# Side-chain edits in a minibinder against a CIA30 domain protein

The starting design is a 64-residue minibinder that lies along exposed strand edges of its target, a protein from Gammaproteobacteria containing an NADH:ubiquinone oxidoreductase intermediate-associated protein 30 (CIA30) domain.

Target sequence: MGGRSSGNVRQQEDALVFSGNLSLANNGGFASVEFKLLRPLASATIEQLILNVIADGRRYQLRLKTAYLPQGVAYVAEFTPQKHRYDYAFTLADFTGRYRGRSVLNLPALNFADVTHVGIMLADKTAGPFQITLYSLSVGMK

Starting design: MKRKEINLKIDISIYLDDDDDDRLIIVRFLEGGRAIVIIKEGNKKKKYDIPTSELSDLFQYIKI

Co-folded model of the target and the binder:
Amino acid sequence: MGGRSSGNVRQQEDALVFSGNLSLANNGGFASVEFKLLRPLASATIEQLILNVIADGRRYQLRLKTAYLPQGVAYVAEFTPQKHRYDYAFTLADFTGRYRGRSVLNLPALNFADVTHVGIMLADKTAGPFQITLYSLSVGMK
Amino acid sequence: MKRKEINLKIDISIYLDDDDDDRLIIVRFLEGGRAIVIIKEGNKKKKYDIPTSELSDLFQYIKI
């Protein structure tokens, strides 16, 4: 209790900016933004998720939750978004189960159609400013 | 491969350091350039209904 990380969101024209300062003080070191989906990502078979972002070269987590997962559990894929705008693609194989930073085995197989929440988290154990600018989340389908 | 952009103009939750007790910020962007911001710190809760253009100033004022 008593972590000192800061963070906020703002809209720029065609993007959402998540930024702040990560602090490791007082057992802190976590900053995340999460979006609740009103409807499934797509009704067709989804082959990949695609994030179009500019960031800072720090290591972020793409986090997916479903209704059947226990609280604190997510499917996680890590990526290191760079300082120029780029598409980062994620297939089902890129995700592993995590519980509060620990690997979890024997979860149901991830199906993108079951996703209820999408999140982006920074917890790379490095203090300092962070910024990730999200231009879009897209799905790639057959 | 066909590509479809997902609309993320919905409630945005921000978690800082632990979602149990310190800081949770929920931002909902509304039509007409407004936002609802809910800030929970421990047992305290404050709600703001402001123009989206004032969002940065609000975050600076509350030091988040």

Binder Lys2, Lys4 and Ile6 form backbone hydrogen bonds with target Met141, Val139 and Leu137. In a second strand, binder Ser13 and Tyr15 pair with target Glu34 and Ser32, leading into a loop beside the target's N-terminal residues.

All structures and outcomes here are computed, and none has experimental confirmation. Each candidate is built on, and compared with, the best design so far, called the working design. Residues belong to the binder unless assigned to the target.

## Leu16 to Ala, Ile25 to Leu

Leu16, in the second strand, rests against target Ser6, Gly7 and Ala31, while Ile25, in the third, has no stable contact. Predicted binding after these edits is greatly reduced, and they are dropped. The candidate has no reliable placement on the target. Alanine may leave a gap over these small target residues, although the Ile25 edit could contribute.

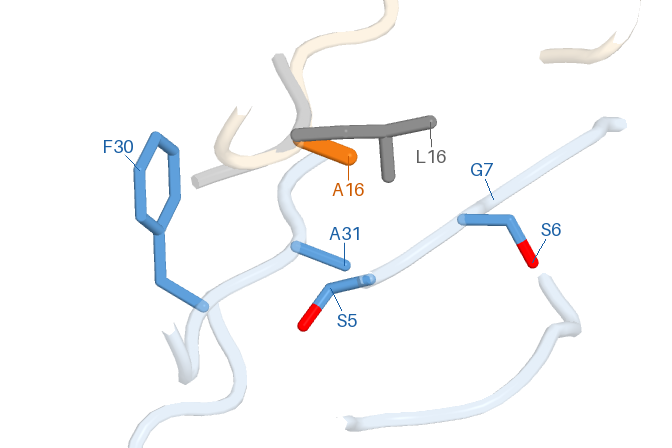
Leu16 to Ala near target Ser6, Gly7 and Ala31, with the old side chain gray, the new one orange and target residues blue. Only one of the repeated predictions is pictured each time, with dashes for its possible hydrogen bonds; the description keeps to bonds found in a majority of the models.

## Asn7 to Asp, Lys9 to Tyr, Asp21 to Pro

None of these loop residues holds a steady contact with the target. Following the edits, the binder is predicted to bind more strongly, and this candidate becomes the working design.

Tyr9 lies against target Leu16 and hydrogen bonds to the backbone of target Leu134, while Asp19 gains contact with target Arg100. Asp7 and Pro21 make no lasting contact. Tyrosine may supply useful surface and proline may stiffen its loop, but their effects cannot be separated.

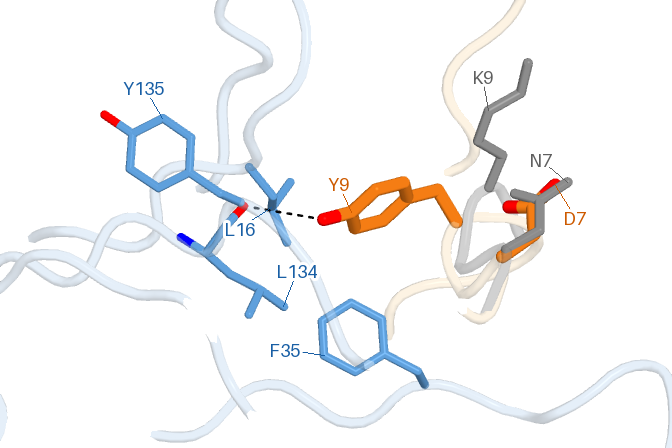
Lys9 to Tyr and Asn7 to Asp, with target Leu16, Phe35, Leu134 and Tyr135.

## Arg3 to His, Leu16 to Val, Asp17 to Glu

Arg3, in the first strand, touches target Ile50 and Ser138 and forms a salt bridge with target Asp87. Leu16 covers target Ser6, Gly7 and Ala31. Asp17, in the following loop, hydrogen bonds to the backbones of target Arg4, Ser5, Gly29 and Phe30.

Predicted affinity falls sharply, and the edits are discarded. No dependable pose emerges. Lost charge, a shorter hydrophobic side chain and a displaced carboxylate are all possible causes.

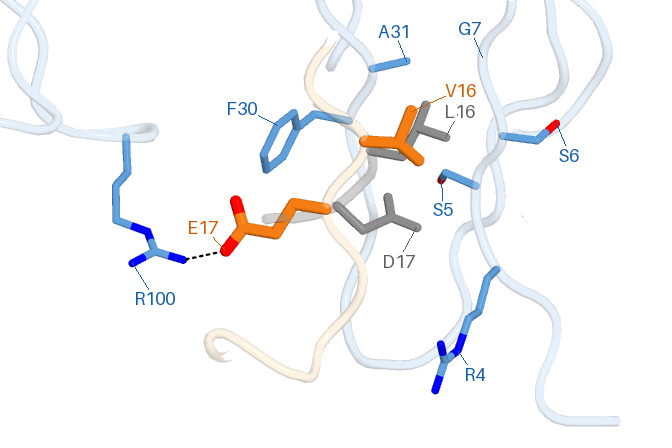
Asp17 to Glu and Leu16 to Val, with target Arg4, Ser5, Ser6, Gly7, Phe30 and Ala31.

## Arg3 to Gln, Asp17 to Phe, Asp20 to Thr

Arg3 pairs with target Asp87, Asp17 bonds to the target's loop backbones, and Asp20 grazes target Gln71 and Arg100. This candidate is predicted to be far less able to bind, and is not kept. Its position on the target is uncertain. Phenylalanine cannot reproduce aspartate's side-chain hydrogen bonds, and glutamine cannot form a salt bridge, so either loss could matter.

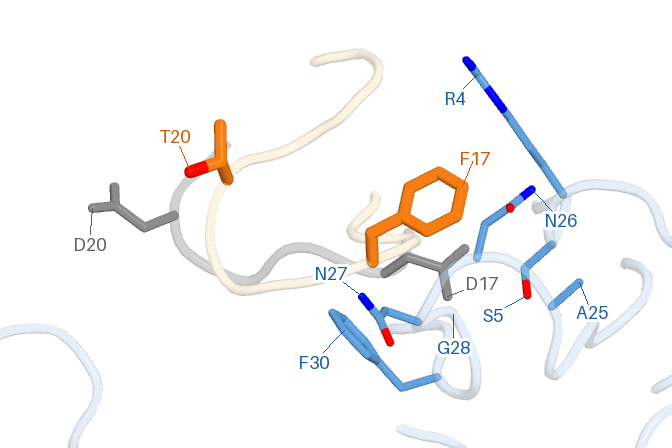
Asp17 to Phe and Asp20 to Thr, with target Arg4, Ser5, Gly28 and Phe30.

## Ser56 to Asp

Ser56 sits in the loop before the helix, without a regular target partner. The candidate performs about on par with the working design in the prediction, so serine stays. Asp56 hydrogen bonds to target Asn8 and Lys2 gains contact with target Met141, while Tyr15 loses contact with target Glu34. The new bond may do little more than replace one with water.

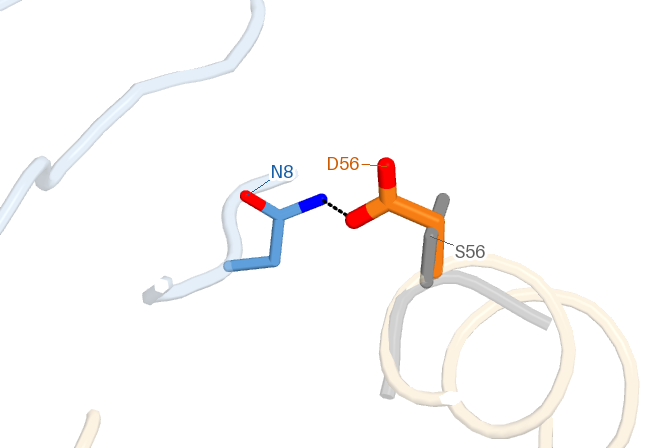
Ser56 to Asp beside target Asn8.

## Tyr15 to Trp, Asp18 to Ala, Phe29 to Tyr

Tyr15 pairs with target Ser32 and leans on target Glu34, and Asp18 brushes target Phe30. Phe29, in the third strand, covers target Val9, Arg10, Gln11 and Leu16. Carrying these edits, the binder is expected to attach much less firmly, and they are rejected. The complex cannot be modelled with confidence. Either enlarged aromatic might fit poorly, but no single cause is established.

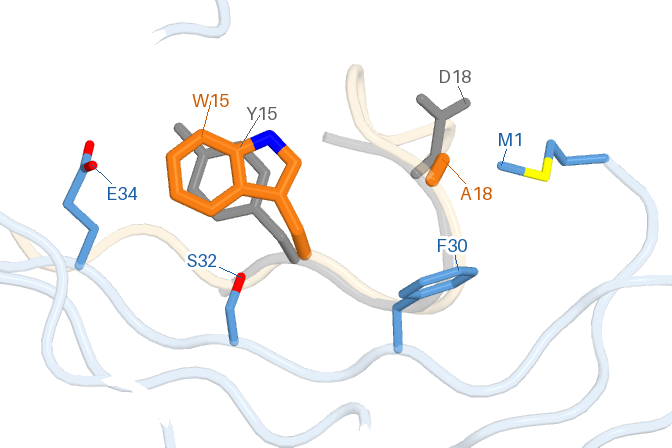
Tyr15 to Trp and Asp18 to Ala, with target Phe30, Ser32 and Glu34.

## Asp11 to Tyr, Phe29 to Met

Loop residue Asp11 only skims target Glu34, Phe35 and Lys36, whereas Phe29 covers the patch around target Val9 and Leu16. Predicted binding is greatly reduced, and neither edit is retained.

Tyr11 gains a backbone bond with target Lys36 and contact with target Leu38, but Met29 merely grazes target Gln11. Ile12 and Val27 lose contact with target Val33 and Val9, respectively, and Asp19 loses its salt bridge to target Arg100. Removing the ring may loosen the surrounding packing.

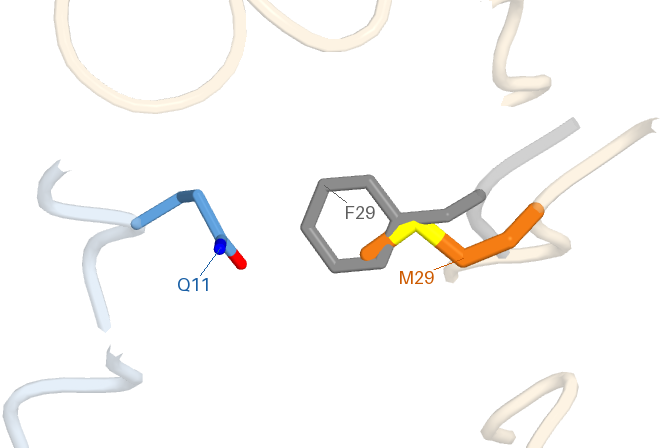
Phe29 to Met near target Gln11, with the old binder laid onto the new pose.

## Asp11 to Glu, Phe59 to Ile

Asp11 lightly touches target Glu34, Phe35 and Lys36, and Phe59, in the helix, meets target Asn8 and Val9. Following these edits, the binder is predicted to bind far more weakly, so the working design stands. No trustworthy pose is available to show why. Branched isoleucine may suit this helix position poorly, or position 11 may need its short side chain.

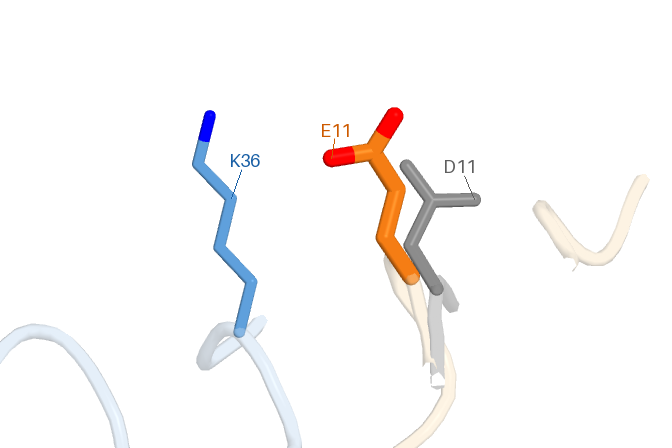
Asp11 to Glu near target Lys36.

## Ser13 to Trp, Tyr15 to Thr

Ser13 and Tyr15 pair through their backbones with target Glu34 and Ser32, and the tyrosine also lies against target Glu34. Predicted affinity falls, and the pair is set aside. Both backbone bonds survive, Trp13 takes over the packing against target Glu34, and Ile6 gains contact with target Ser138. The result suggests that an aromatic ring is not interchangeable between positions 13 and 15.

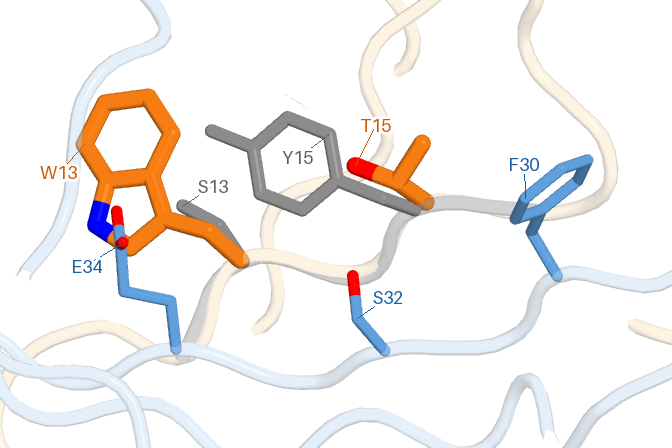
Ser13 to Trp and Tyr15 to Thr, with target Phe30, Ser32 and Glu34.

## Asp17 to Glu

Asp17 nestles against target Gly3, Ser5 and Gly28, bonding to target Ser5 and the surrounding backbone. This single edit is predicted to leave the binder far less able to bind, and aspartate is kept. The candidate finds no convincing pose.

Glutamate preserves the charge and adds only a methylene, so the site probably demands a carboxylate at aspartate's exact reach. This edit could by itself account for the earlier result with His3 and Val16.

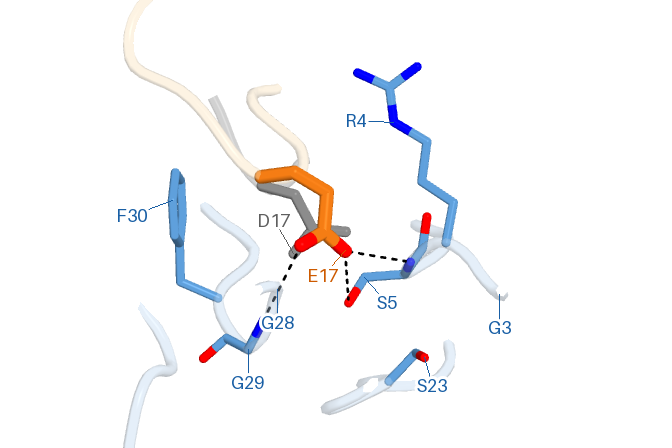
Asp17 to Glu among target Gly3, Arg4, Ser5, Gly28, Gly29 and Phe30.

## Lys4 to Arg, Asp19 to Ala, Ile64 to Val

Lys4 pairs with target Val139 and touches target Met141. Asp19 forms a salt bridge with target Arg100, and terminal Ile64 brushes target Ser5, Ser6 and Gly7. The candidate performs far worse than the working design in the prediction and is dropped.

Arg4 keeps the strand pairing and bonds to the backbone of target Leu41, but Ala19 and Val64 have no persistent contacts, and Ile12 loses target Val33. The missing salt bridge is a plausible, untested cause.

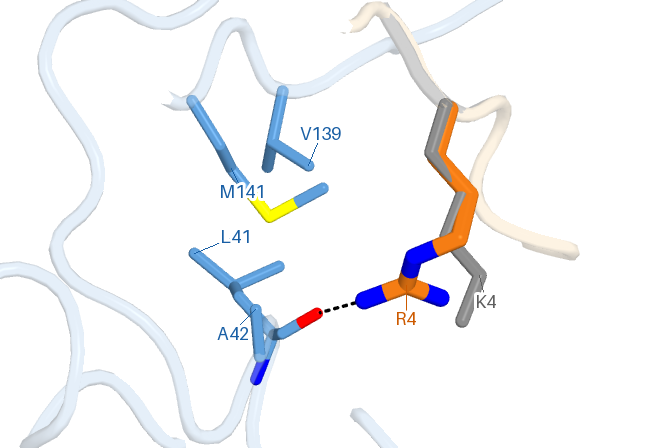
Lys4 to Arg, with target Leu41, Ala42, Val139 and Met141.

## Glu5 to Met, Ile10 to Val, Phe29 to Ile

Glu5 touches target Ser136, Ile10 touches target Leu38, and Phe29 spans target Val9, Arg10, Gln11 and Leu16. With these edits, the binder is expected to attach less firmly, and they are not adopted. Met5 and Val10 keep the same partners, but Ile29 makes only glancing contact with target Gln11. As with methionine, hydrophobicity alone seems unable to replace the ring.

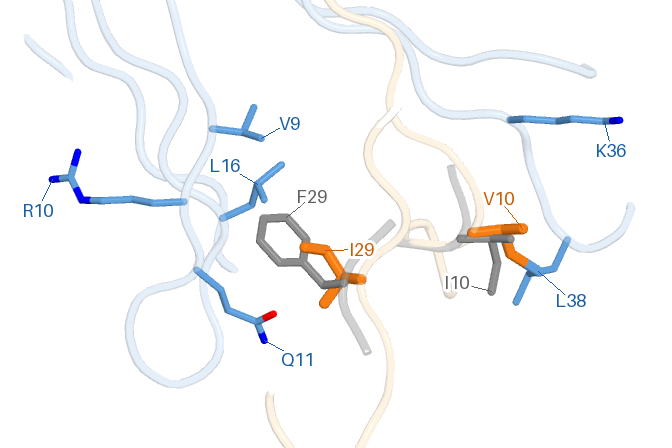
Phe29 to Ile and Ile10 to Val, with target Val9, Arg10, Gln11, Leu16 and Leu38.

## Thr52 to Asn

Thr52 lies in a loop and has no consistent target contact. Predicted binding after this edit is greatly improved, and the candidate becomes the working design. Asn52 only brushes target Gln11, and Tyr15 loses contact with target Glu34, so the contacts do not explain the gain. Asparagine might favor a more suitable loop conformation.

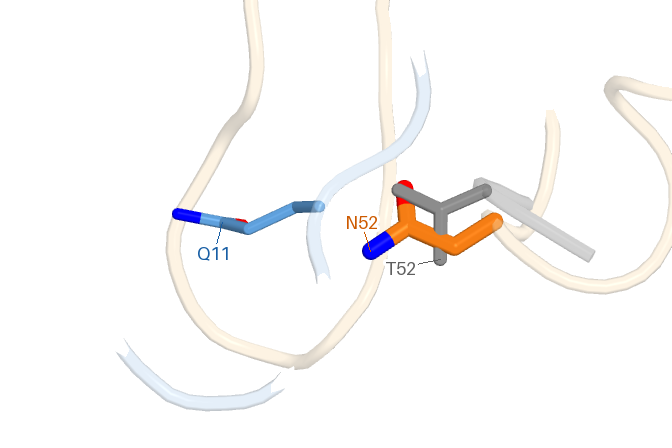
Thr52 to Asn near target Gln11.

## Ile6 to Leu, Ser56 to Asp, Tyr61 to Lys

Ile6 sits against target Leu41, Leu137, Ser138 and Val139. Neither Ser56 nor the helix residue Tyr61 steadily touches the target. Following the edits, the binder is predicted to bind more weakly, and the working design is unchanged.

Leu6 keeps its backbone bond but loses target Ser138, Asp56 grazes target Asn8, and Lys61 stays clear. Asp19 also loses packing against target Arg100. Since Asp56 was about neutral earlier, altered shape at position 6 or lost internal support at 61 seems likelier.

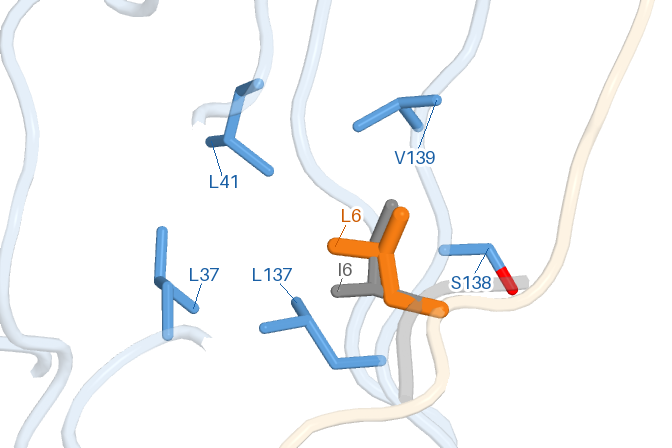
Ile6 to Leu, with target Leu37, Leu41, Leu137, Ser138 and Val139.

## Leu8 to Gln, Leu16 to Ile

Loop residue Leu8 contacts target Leu137, and Leu16 covers target Ser6, Gly7 and Ala31. Predicted affinity falls, and both leucines stay.

Gln8 trades its old partner for hydrogen bonds with target Arg39 and the backbone of target Leu38. Ile16 retains its contacts and adds target Ser5. The added contacts may not repay the loss of hydrophobic burial at position 8, although branching at 16 could also cost.

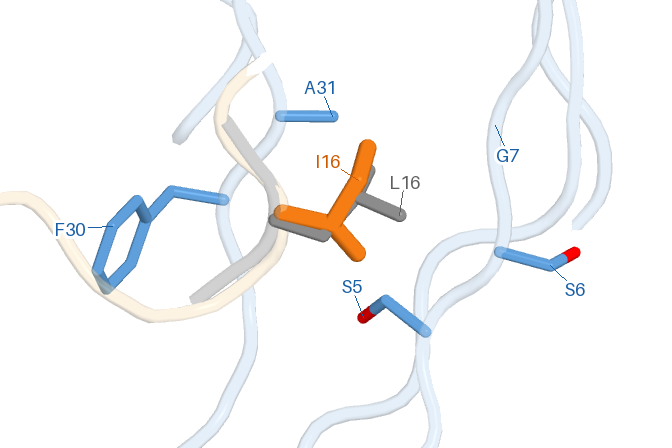
Leu16 to Ile, with target Ser5, Ser6, Gly7, Phe30 and Ala31.

## Tyr9 to His, Phe59 to Gln

In the current working design, Tyr9 rests on target Phe35 and Phe59 on target Asn8. The candidate is predicted to be better able to bind, and both edits are carried forward.

His9 touches target Lys36 and Leu38 and makes a backbone bond with the former, while Gln59 bonds to the backbone of target Ser5. Asp7 now pairs with target Leu38 and forms a salt bridge with target Arg39. Ile6 gains target Leu37, and Ile10 loses target Leu38. The loop appears to settle along the target's backbone, though neither edit can be credited alone.

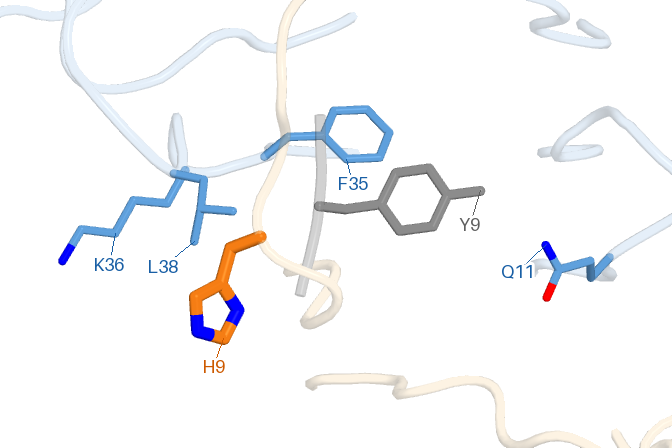
Tyr9 to His, with target Gln11, Phe35, Lys36 and Leu38.

## Ile6 to Val, Leu16 to Asp

Ile6 lies among target Leu37, Leu41, Leu137, Ser138 and Val139, and Leu16 still covers target Ser6, Gly7 and Ala31. The candidate performs far worse than the working design in the prediction and is discarded.

Val6 loses packing with target Leu37 and Val139, Asp16 just reaches target Gly3, and Asp7 loses its bonds to target Leu38 and Arg39. An underfilled hydrophobic site and a charge on a formerly nonpolar contact probably both hurt.

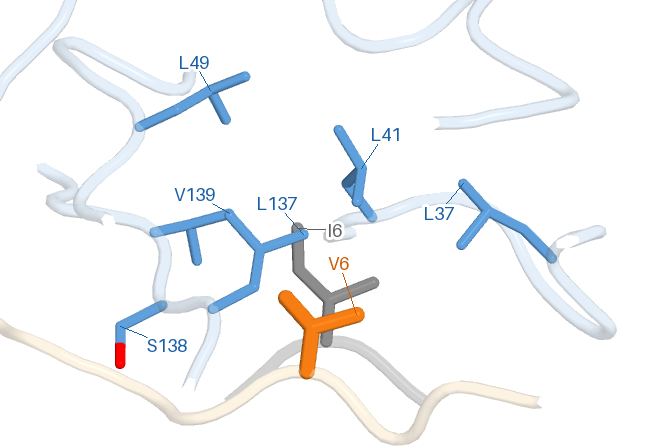
Ile6 to Val, with target Leu37, Leu41, Leu137, Ser138 and Val139.

## The resulting design

The best design overall carries Asn7 to Asp, Lys9 to His, Asp21 to Pro, Thr52 to Asn and Phe59 to Gln. It is predicted to bind far better than the starting design, with a confidently modelled interface.

Final sequence: MKRKEIDLHIDISIYLDDDDPDRLIIVRFLEGGRAIVIIKEGNKKKKYDIPNSELSDLQQYIKI

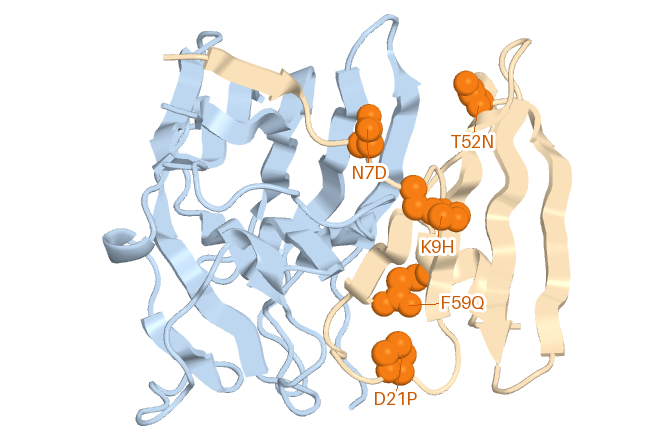
The final complex, with the target pale blue, the binder pale orange and side chains that differ from the start as orange spheres.

## What this target wants from a binder

The predictions favor extended backbone pairing: binder positions 2, 4 and 6 with target Met141, Val139 and Leu137, and positions 7, 9, 13 and 15 with target Leu38, Lys36, Glu34 and Ser32. Asp17 is the clearest side-chain requirement, since even glutamate is strongly disfavored. Asn52 gives the one isolated gain, for reasons that remain unclear.

The other preferences are inferred from combined edits. The predictions favor hydrophobic Ile6, Leu8 and Leu16, with aromatic Tyr15 and Phe29. They also favor Arg3, Asp7 and Asp19 opposite target Asp87, Arg39 and Arg100, and polar His9 and Gln59 together.

They argue against shrinking or reshaping the hydrophobic contacts, placing polar groups at 8 or 16, and replacing the phenyl ring at 29. An added hydrogen bond or contact does not by itself signal better predicted binding.